# Reading a nanobody interface on an AraC effector-binding domain

## The starting design and how it sits

The target is the AraC effector-binding domain-containing protein from an Actinomycetes bacterium, possibly one domain of it. The binder is a nanobody of 112 residues. Numbering runs sequentially along each chain, not by an antibody scheme.

Target sequence: MKPGFPGHTNPQEFRTPTWAERDTVCVVIHPELIDLQATPAVVTHHTTDAEHLTELFDEGFEALYTRLAAAGVAPTGAPFARYLSVGEIFEVELGVPTSEASSIPTVDLPECQAARLRYVGPYEGLRDACAQLFEWIGEYGRHPAGPFWESYVTDPRTEPDPAKRITDIYVPLAG

Starting design: EVQLVESGGGLVQAGGSLRLSCVASGIKLFGNIMAWYRQPPGNERDWVATIFLDMINYADSVKGRFTVSRDNAKNTLYLQMNSLEPEDTATYYCWDRFNNIWGQGTLVTVSS

Predicted complex (target, then binder):
Amino acid sequence: MKPGFPGHTNPQEFRTPTWAERDTVCVVIHPELIDLQATPAVVTHHTTDAEHLTELFDEGFEALYTRLAAAGVAPTGAPFARYLSVGEIFEVELGVPTSEASSIPTVDLPECQAARLRYVGPYEGLRDACAQLFEWIGEYGRHPAGPFWESYVTDPRTEPDPAKRITDIYVPLAG
Amino acid sequence: EVQLVESGGGLVQAGGSLRLSCVASGIKLFGNIMAWYRQPPGNERDWVATIFLDMINYADSVKGRFTVSRDNAKNTLYLQMNSLEPEDTATYYCWDRFNNIWGQGTLVTVSS
């Protein structure tokens, strides 16, 4: 578990500097460029509307971990949600990294350079964290290439405090 | 207070083009799930397109003819409509999925 920047409880503090568009204080997280290796994962593909994403994630990850346990396949990393398309209906790939030598078919998270942001806090703040990362990519003169994903580093069942929750956001970059 | 204001609708002949705008206040469009919907006269609202970050998707009926874009500095969402057909006649709405806020709509009439 990595510590994040402290949250702001806002009893009497003035607004944060100009990059923040809201009255709430945002913890500044430094995005980074990272080289990713192809990472095999067991995935399930889902379609849902945005209103029901939470239920999908709860049920979908439970099903994934049950399937892995039944097959004797060990996770090698944190579970993730990869956003394949947005529309009237969202297409979302839920996955758990595993080894390639698997009795269950796998797909790869891409080998690429990516922008990465570690977000610490409740899931309600993920939208703004994603926006911050995409803005940083543009300010850095780079371009997203392909679906981004969120890796849920902390397990909410063993770390119930939403303020301590860690989610890593990965955006593949064009060449 | 979140507010969405559409504009740019009007009367256009088939084969023509229009560009709709949706100006947002009270929210930042970038990072929000935003959509264009349309309501043909006497019918239900139909999905047209969704934009989330750099992801954009279109209904099959408008692919290749309509293009969504966003100007983050002006906090404005656009719908460029080309090769318009009489079936595109509708009131067009922008929608903020996160806050479930709709604009007032802008009427597009495509004459044959």

Every structure and every outcome here is computed by a structure prediction model; no assay has measured binding.

In the starting model, the binder's CDR1 and CDR2 lie along a target helix. Binder K28 forms a salt bridge with target E135, F30 sits against A131, F134 and E135, and L53 reaches C130, A131, F134 and F148. Further along CDR2, T50, F52, M55 and N57 meet the target around V86, where a strand runs into a loop. CDR3 adds R97 beside A50 and E51, and F98 on R127.

Each variant below is compared with the incumbent, the best design so far. The first incumbent is the starting design.

## CDR1 and the edge of CDR2

Does F30H hurt the binder's predicted binding?

Result: Yes, the variant is predicted to bind worse, and the incumbent stays. In the incumbent, binder F30 packs against target A131, F134 and E135. The model offers no reliable placement for H30. Histidine is more polar than phenylalanine, which may suit this largely nonpolar contact less well.

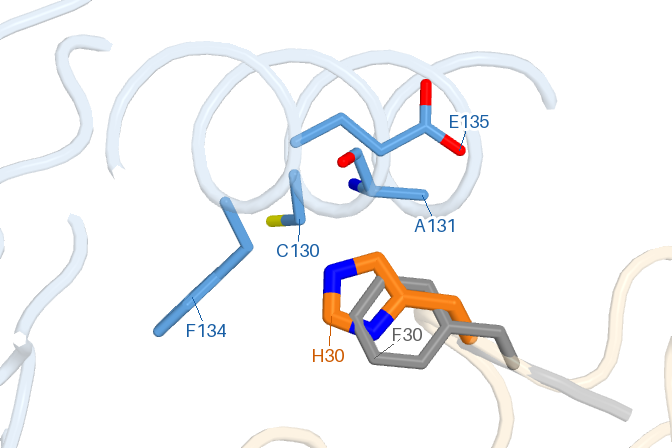
F30H in close-up, with the old side chain in gray, the new one in orange, and target residues C130, A131, F134 and E135 in blue. Dashes in these pictures mark polar contacts in a single prediction; some don't hold up in repeat predictions, and the text doesn't count them.

Should I prioritize G31S + N57F when choosing which binders to make?

Result: No, deprioritize it; predicted binding falls and the incumbent is kept. Binder G31 only grazes target R127 and A131, while the N57 side chain hydrogen-bonds to the backbone of V86. Neither new residue is placed with confidence. Phenylalanine's side chain cannot make that hydrogen bond, a likely cost, but the pair does not show which mutation matters more.

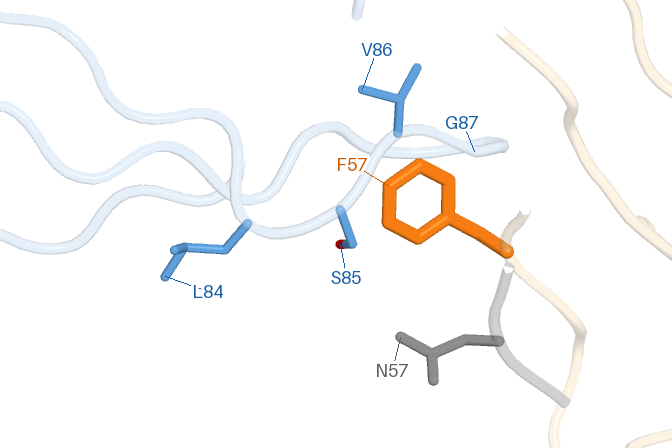
N57F in close-up, with target residues L84, S85, V86 and G87.

## The tip of CDR2 over the helix

Tell me whether D54G leaves the binder binding the target better or worse than the incumbent, as predicted.

Result: Worse, so the incumbent remains. Binder D54 packs on target F134 and P144. Glycine has no side chain to offer in its place, which plausibly explains the loss, though the model does not place G54 confidently.

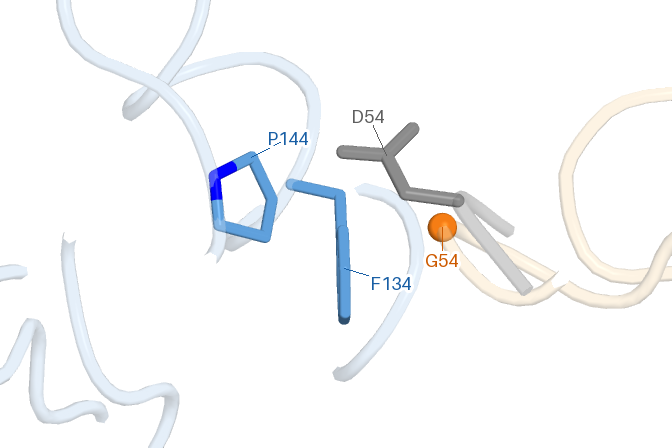
D54G in close-up, with target residues F134 and P144.

Does L53R hurt predicted binding?

Result: Yes, it hurts, and the mutation is not carried forward. Binder L53 rests on target C130, A131, F134 and F148, a mostly nonpolar surface. Arginine puts a positive charge there, probably an unfavorable exchange. Where R53 settles is uncertain.

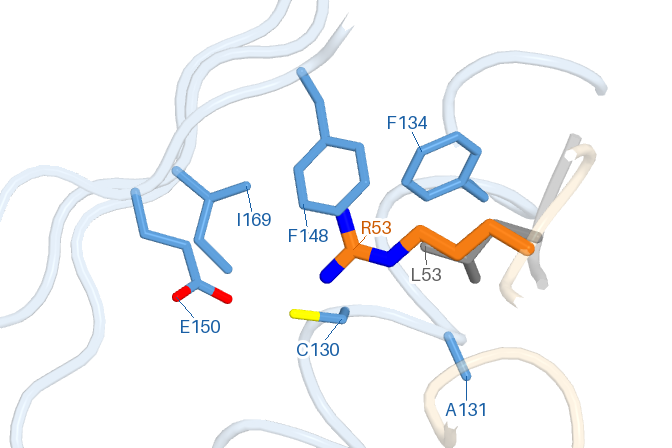
L53R in close-up, with target residues C130, A131, F134, F148, E150 and I169.

I would appreciate knowing whether D54R tends to improve or spoil predicted binding.

Result: It tends to spoil it; the incumbent is unchanged. The starting contact is again D54 against target F134 and P144. Arginine is much larger and positively charged, and one or both properties may fit poorly here. No dependable pose for R54 is available to settle the matter.

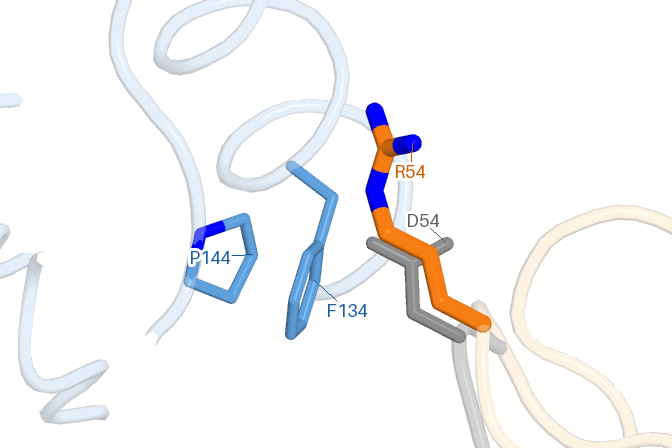
D54R in close-up, with target residues F134 and P144.

Should I prioritize L53F?

Result: Yes, prioritize it; predicted binding rises, and this variant becomes the incumbent. F53 keeps all four of leucine's target neighbors: C130, A131, F134 and F148. Its larger aromatic side chain may cover that nonpolar surface more fully. Elsewhere, the binder's R97 side chain gains a hydrogen bond to the backbone of target E88.

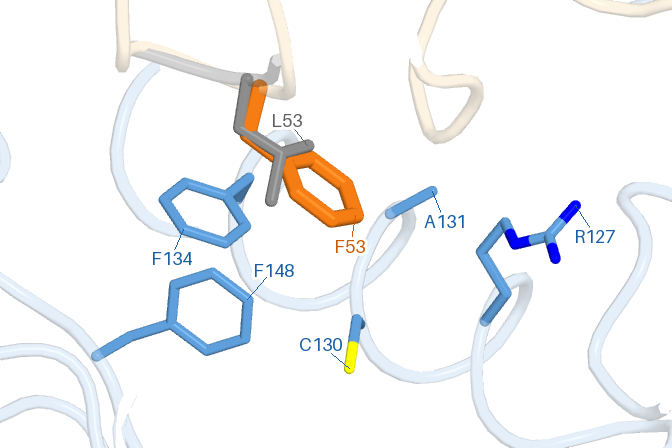
L53F in close-up, with target residues R127, C130, A131, F134 and F148.

## CDR1 and CDR3 beside the strand

Is I33R + R97Y predicted to leave the binder better or worse than the incumbent?

Result: Far worse; the incumbent stays. Binder I33 packs on target F90, which R97 also touches while hydrogen-bonding to the backbone of E88. Neither replacement has a trustworthy position. Placing a charge at 33 against an aromatic residue is a plausible cost, as is losing the charge at 97, but the two effects cannot be separated.

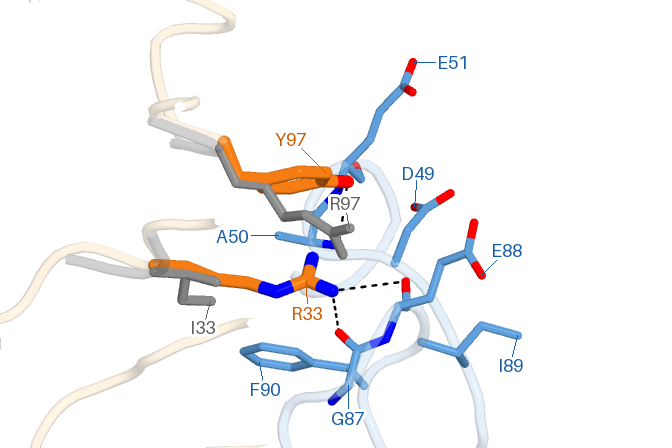
R97Y and I33R in close-up, with target residues D49, A50, E51, G87, E88, I89 and F90.

## The CDR1 and CDR2 ridge

Does F30L + D54N hurt predicted binding?

Result: No, it helps, and the variant is the new incumbent. L30 retains phenylalanine's contacts with target A131, F134 and E135. N54 packs on F134 and P144, and its side chain adds a hydrogen bond to the backbone of G146; D54 had touched only P144 in the previous incumbent. Asparagine stays polar without the negative charge, which may suit this spot. Binder M55 loses its contact with V86, and the gain cannot be credited to either mutation alone.

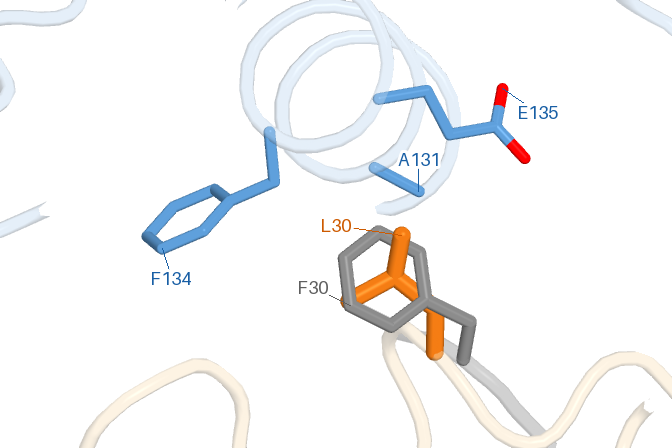
F30L in close-up, with target residues A131, F134 and E135.

Would K28R + T50Y tend to improve or spoil predicted binding?

Result: It tends to improve it, and both mutations are carried forward. R28 preserves the salt bridge with target E135. Y50 holds V86 and G87 as threonine did and adds E88, perhaps because its side chain is larger. Around them, binder I33 and M55 gain contact with V86, and R97 pairs with E51, while W47 gives up G87 and E88. The improvement belongs to the pair.

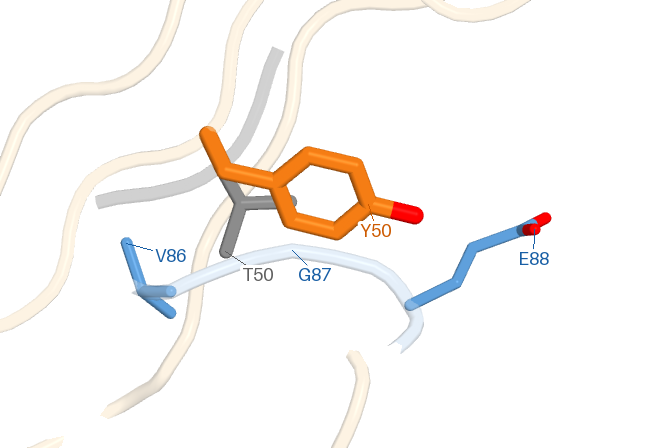
T50Y in close-up, with target residues V86, G87 and E88.

## CDR2 and CDR3 at the loops

Should I prioritize Y50L + R97L?

Result: No, deprioritize it; predicted binding falls sharply, and the incumbent holds. Binder Y50 covers target V86, G87 and E88, and R97 forms a salt bridge with E51. Leucine carries no charge, so it cannot replace that salt bridge, a likely part of the loss. The model is unsure of both leucines, and the share due to Y50L remains unknown.

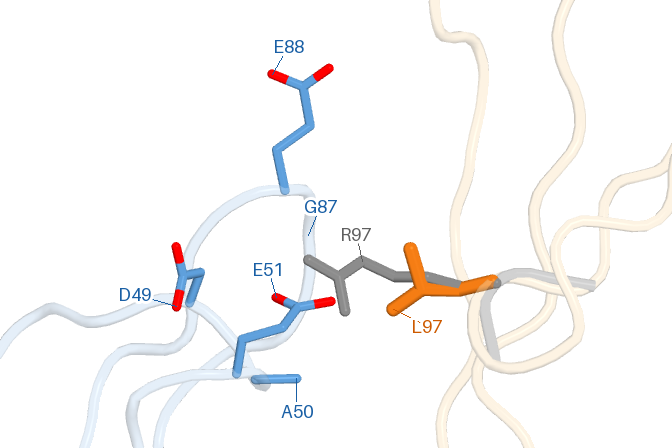
R97L in close-up, laid onto the earlier design's pose, with target residues D49, A50, E51, G87 and E88.

Does Y50T + F53L leave the binder better or worse than the incumbent, by prediction?

Result: Far worse, so neither reversion is kept. T50 loses target E88, though its side chain hydrogen-bonds to the backbone of G87. L53 keeps C130, F134 and F148 but loses R127 and A131. Binder W47 regains G87 and E88, which evidently does not compensate. Two smaller side chains probably cover less of the target, but their separate costs are not resolved.

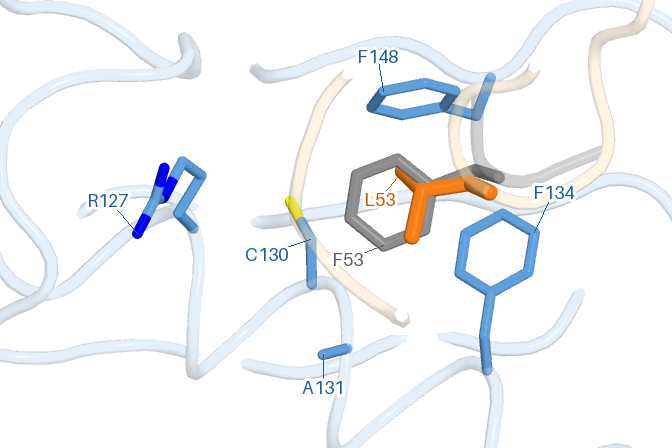
F53L in close-up, with target residues R127, C130, A131, F134 and F148.

Does F53N hurt predicted binding?

Result: Yes, severely; the incumbent is retained. Binder F53 packs on target R127, C130, A131, F134 and F148. Asparagine is smaller and polar, a poor expected match for a mostly nonpolar surface. Its own placement is not dependable.

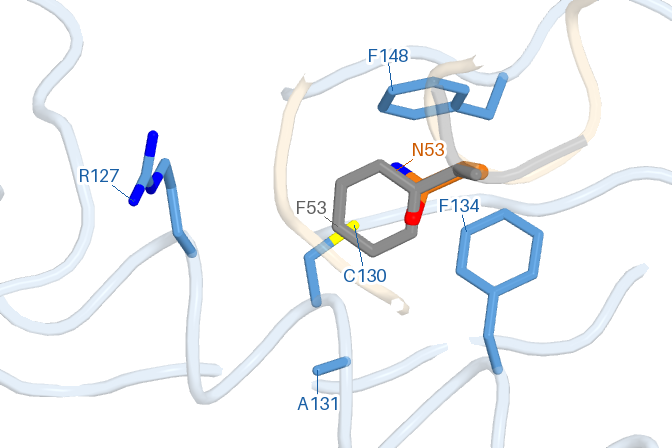
F53N in close-up, with target residues R127, C130, A131, F134 and F148.

Does R97P tend to improve or spoil predicted binding?

Result: It tends to spoil it badly, and the incumbent stands. Binder R97 has a salt bridge with target E51; uncharged proline cannot form one and finds no lasting contact. The whole pose also shifts, with F98 moving from R127 to P11. Loss of the charge pair is a reasonable partial explanation.

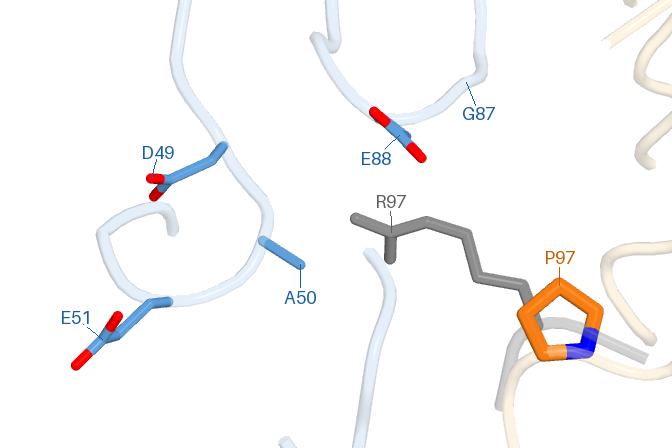
R97P in close-up, with target residues D49, A50, E51, G87 and E88.

## CDR2 at the strand, and CDR1 again

Should I prioritize M55L?

Result: Yes, prioritize it; predicted binding rises, and L55 joins the incumbent. Both side chains are nonpolar, and both pack on target Y83, S85, V86 and F148. With the contacts unchanged, they do not explain the gain.

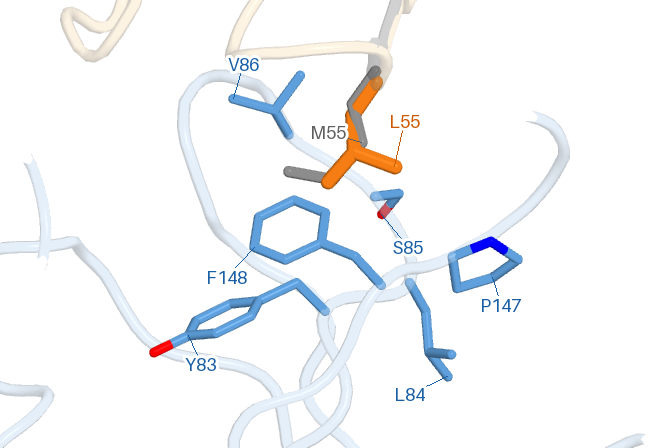
M55L in close-up, with target residues Y83, L84, S85, V86, P147 and F148.

Is L30I + I51R predicted to be better or worse than the incumbent?

Result: Far worse; the incumbent is kept. Binder L30 packs on target A131, F134 and E135, while I51 makes only slight contact with V86. Isoleucine resembles leucine in size and polarity, whereas R51 brings a charge close to nonpolar V86, so R51 may be the costlier change. Neither pose is secure, and the pair leaves this untested.

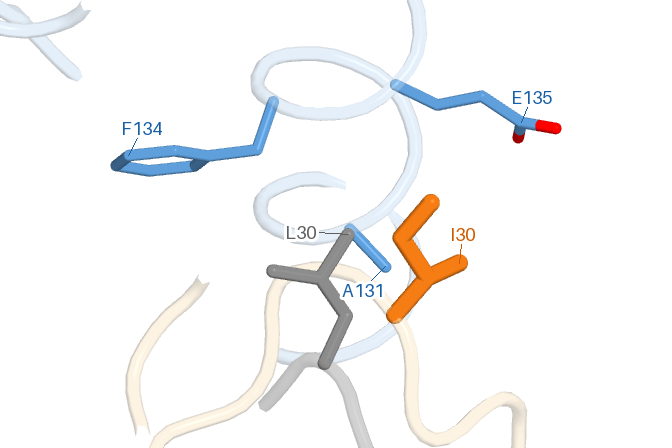
L30I in close-up, with target residues A131, F134 and E135.

## What this target wants from a binder

The overall best is the incumbent carrying K28R + F30L + T50Y + L53F + D54N + M55L. It is predicted to bind far better than the starting design, with a confidently modelled interface.

Final design: EVQLVESGGGLVQAGGSLRLSCVASGIRLLGNIMAWYRQPPGNERDWVAYIFFNLINYADSVKGRFTVSRDNAKNTLYLQMNSLEPEDTATYYCWDRFNNIWGQGTLVTVSS

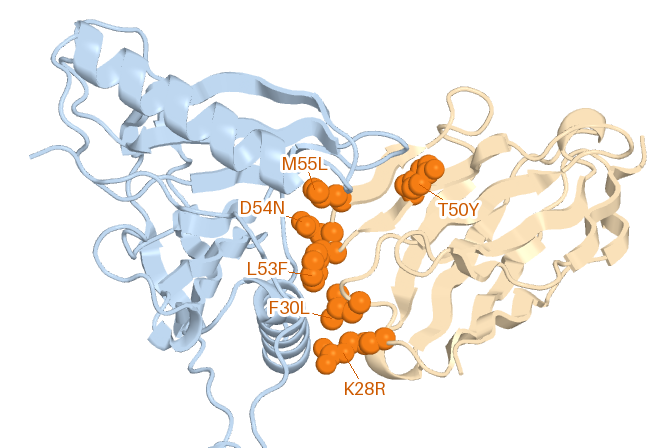
The whole final complex, with the target pale blue, the binder pale orange, and side chains that differ from the start as orange spheres.

The predictions favor a large aromatic side chain at binder position 53, over target C130, A131, F134 and F148. Phenylalanine outranks leucine there, and arginine and asparagine both lose ground when tested alone. Position 30 favors a nonpolar residue; histidine alone is worse, while leucine's advantage over phenylalanine is unproven because it arrives with D54N.

Position 54 appears to want a modest polar side chain. Glycine and arginine each fall short, and asparagine does well alongside F30L. At 55, leucine is favored over methionine. Tyrosine at 50 looks useful beside V86, G87 and E88, but every test there includes a second mutation.

Charge belongs at the edges: a positive residue at 28 to face E135, and arginine at 97 to pair with E51. Proline at 97 is strongly disfavored on its own. Keeping N57, whose side chain bonds to the backbone of V86, and nonpolar I33 and I51 is prudent, though their replacements are tested only in pairs. Above all, the predictions advise against putting charge on the nonpolar surface under position 53.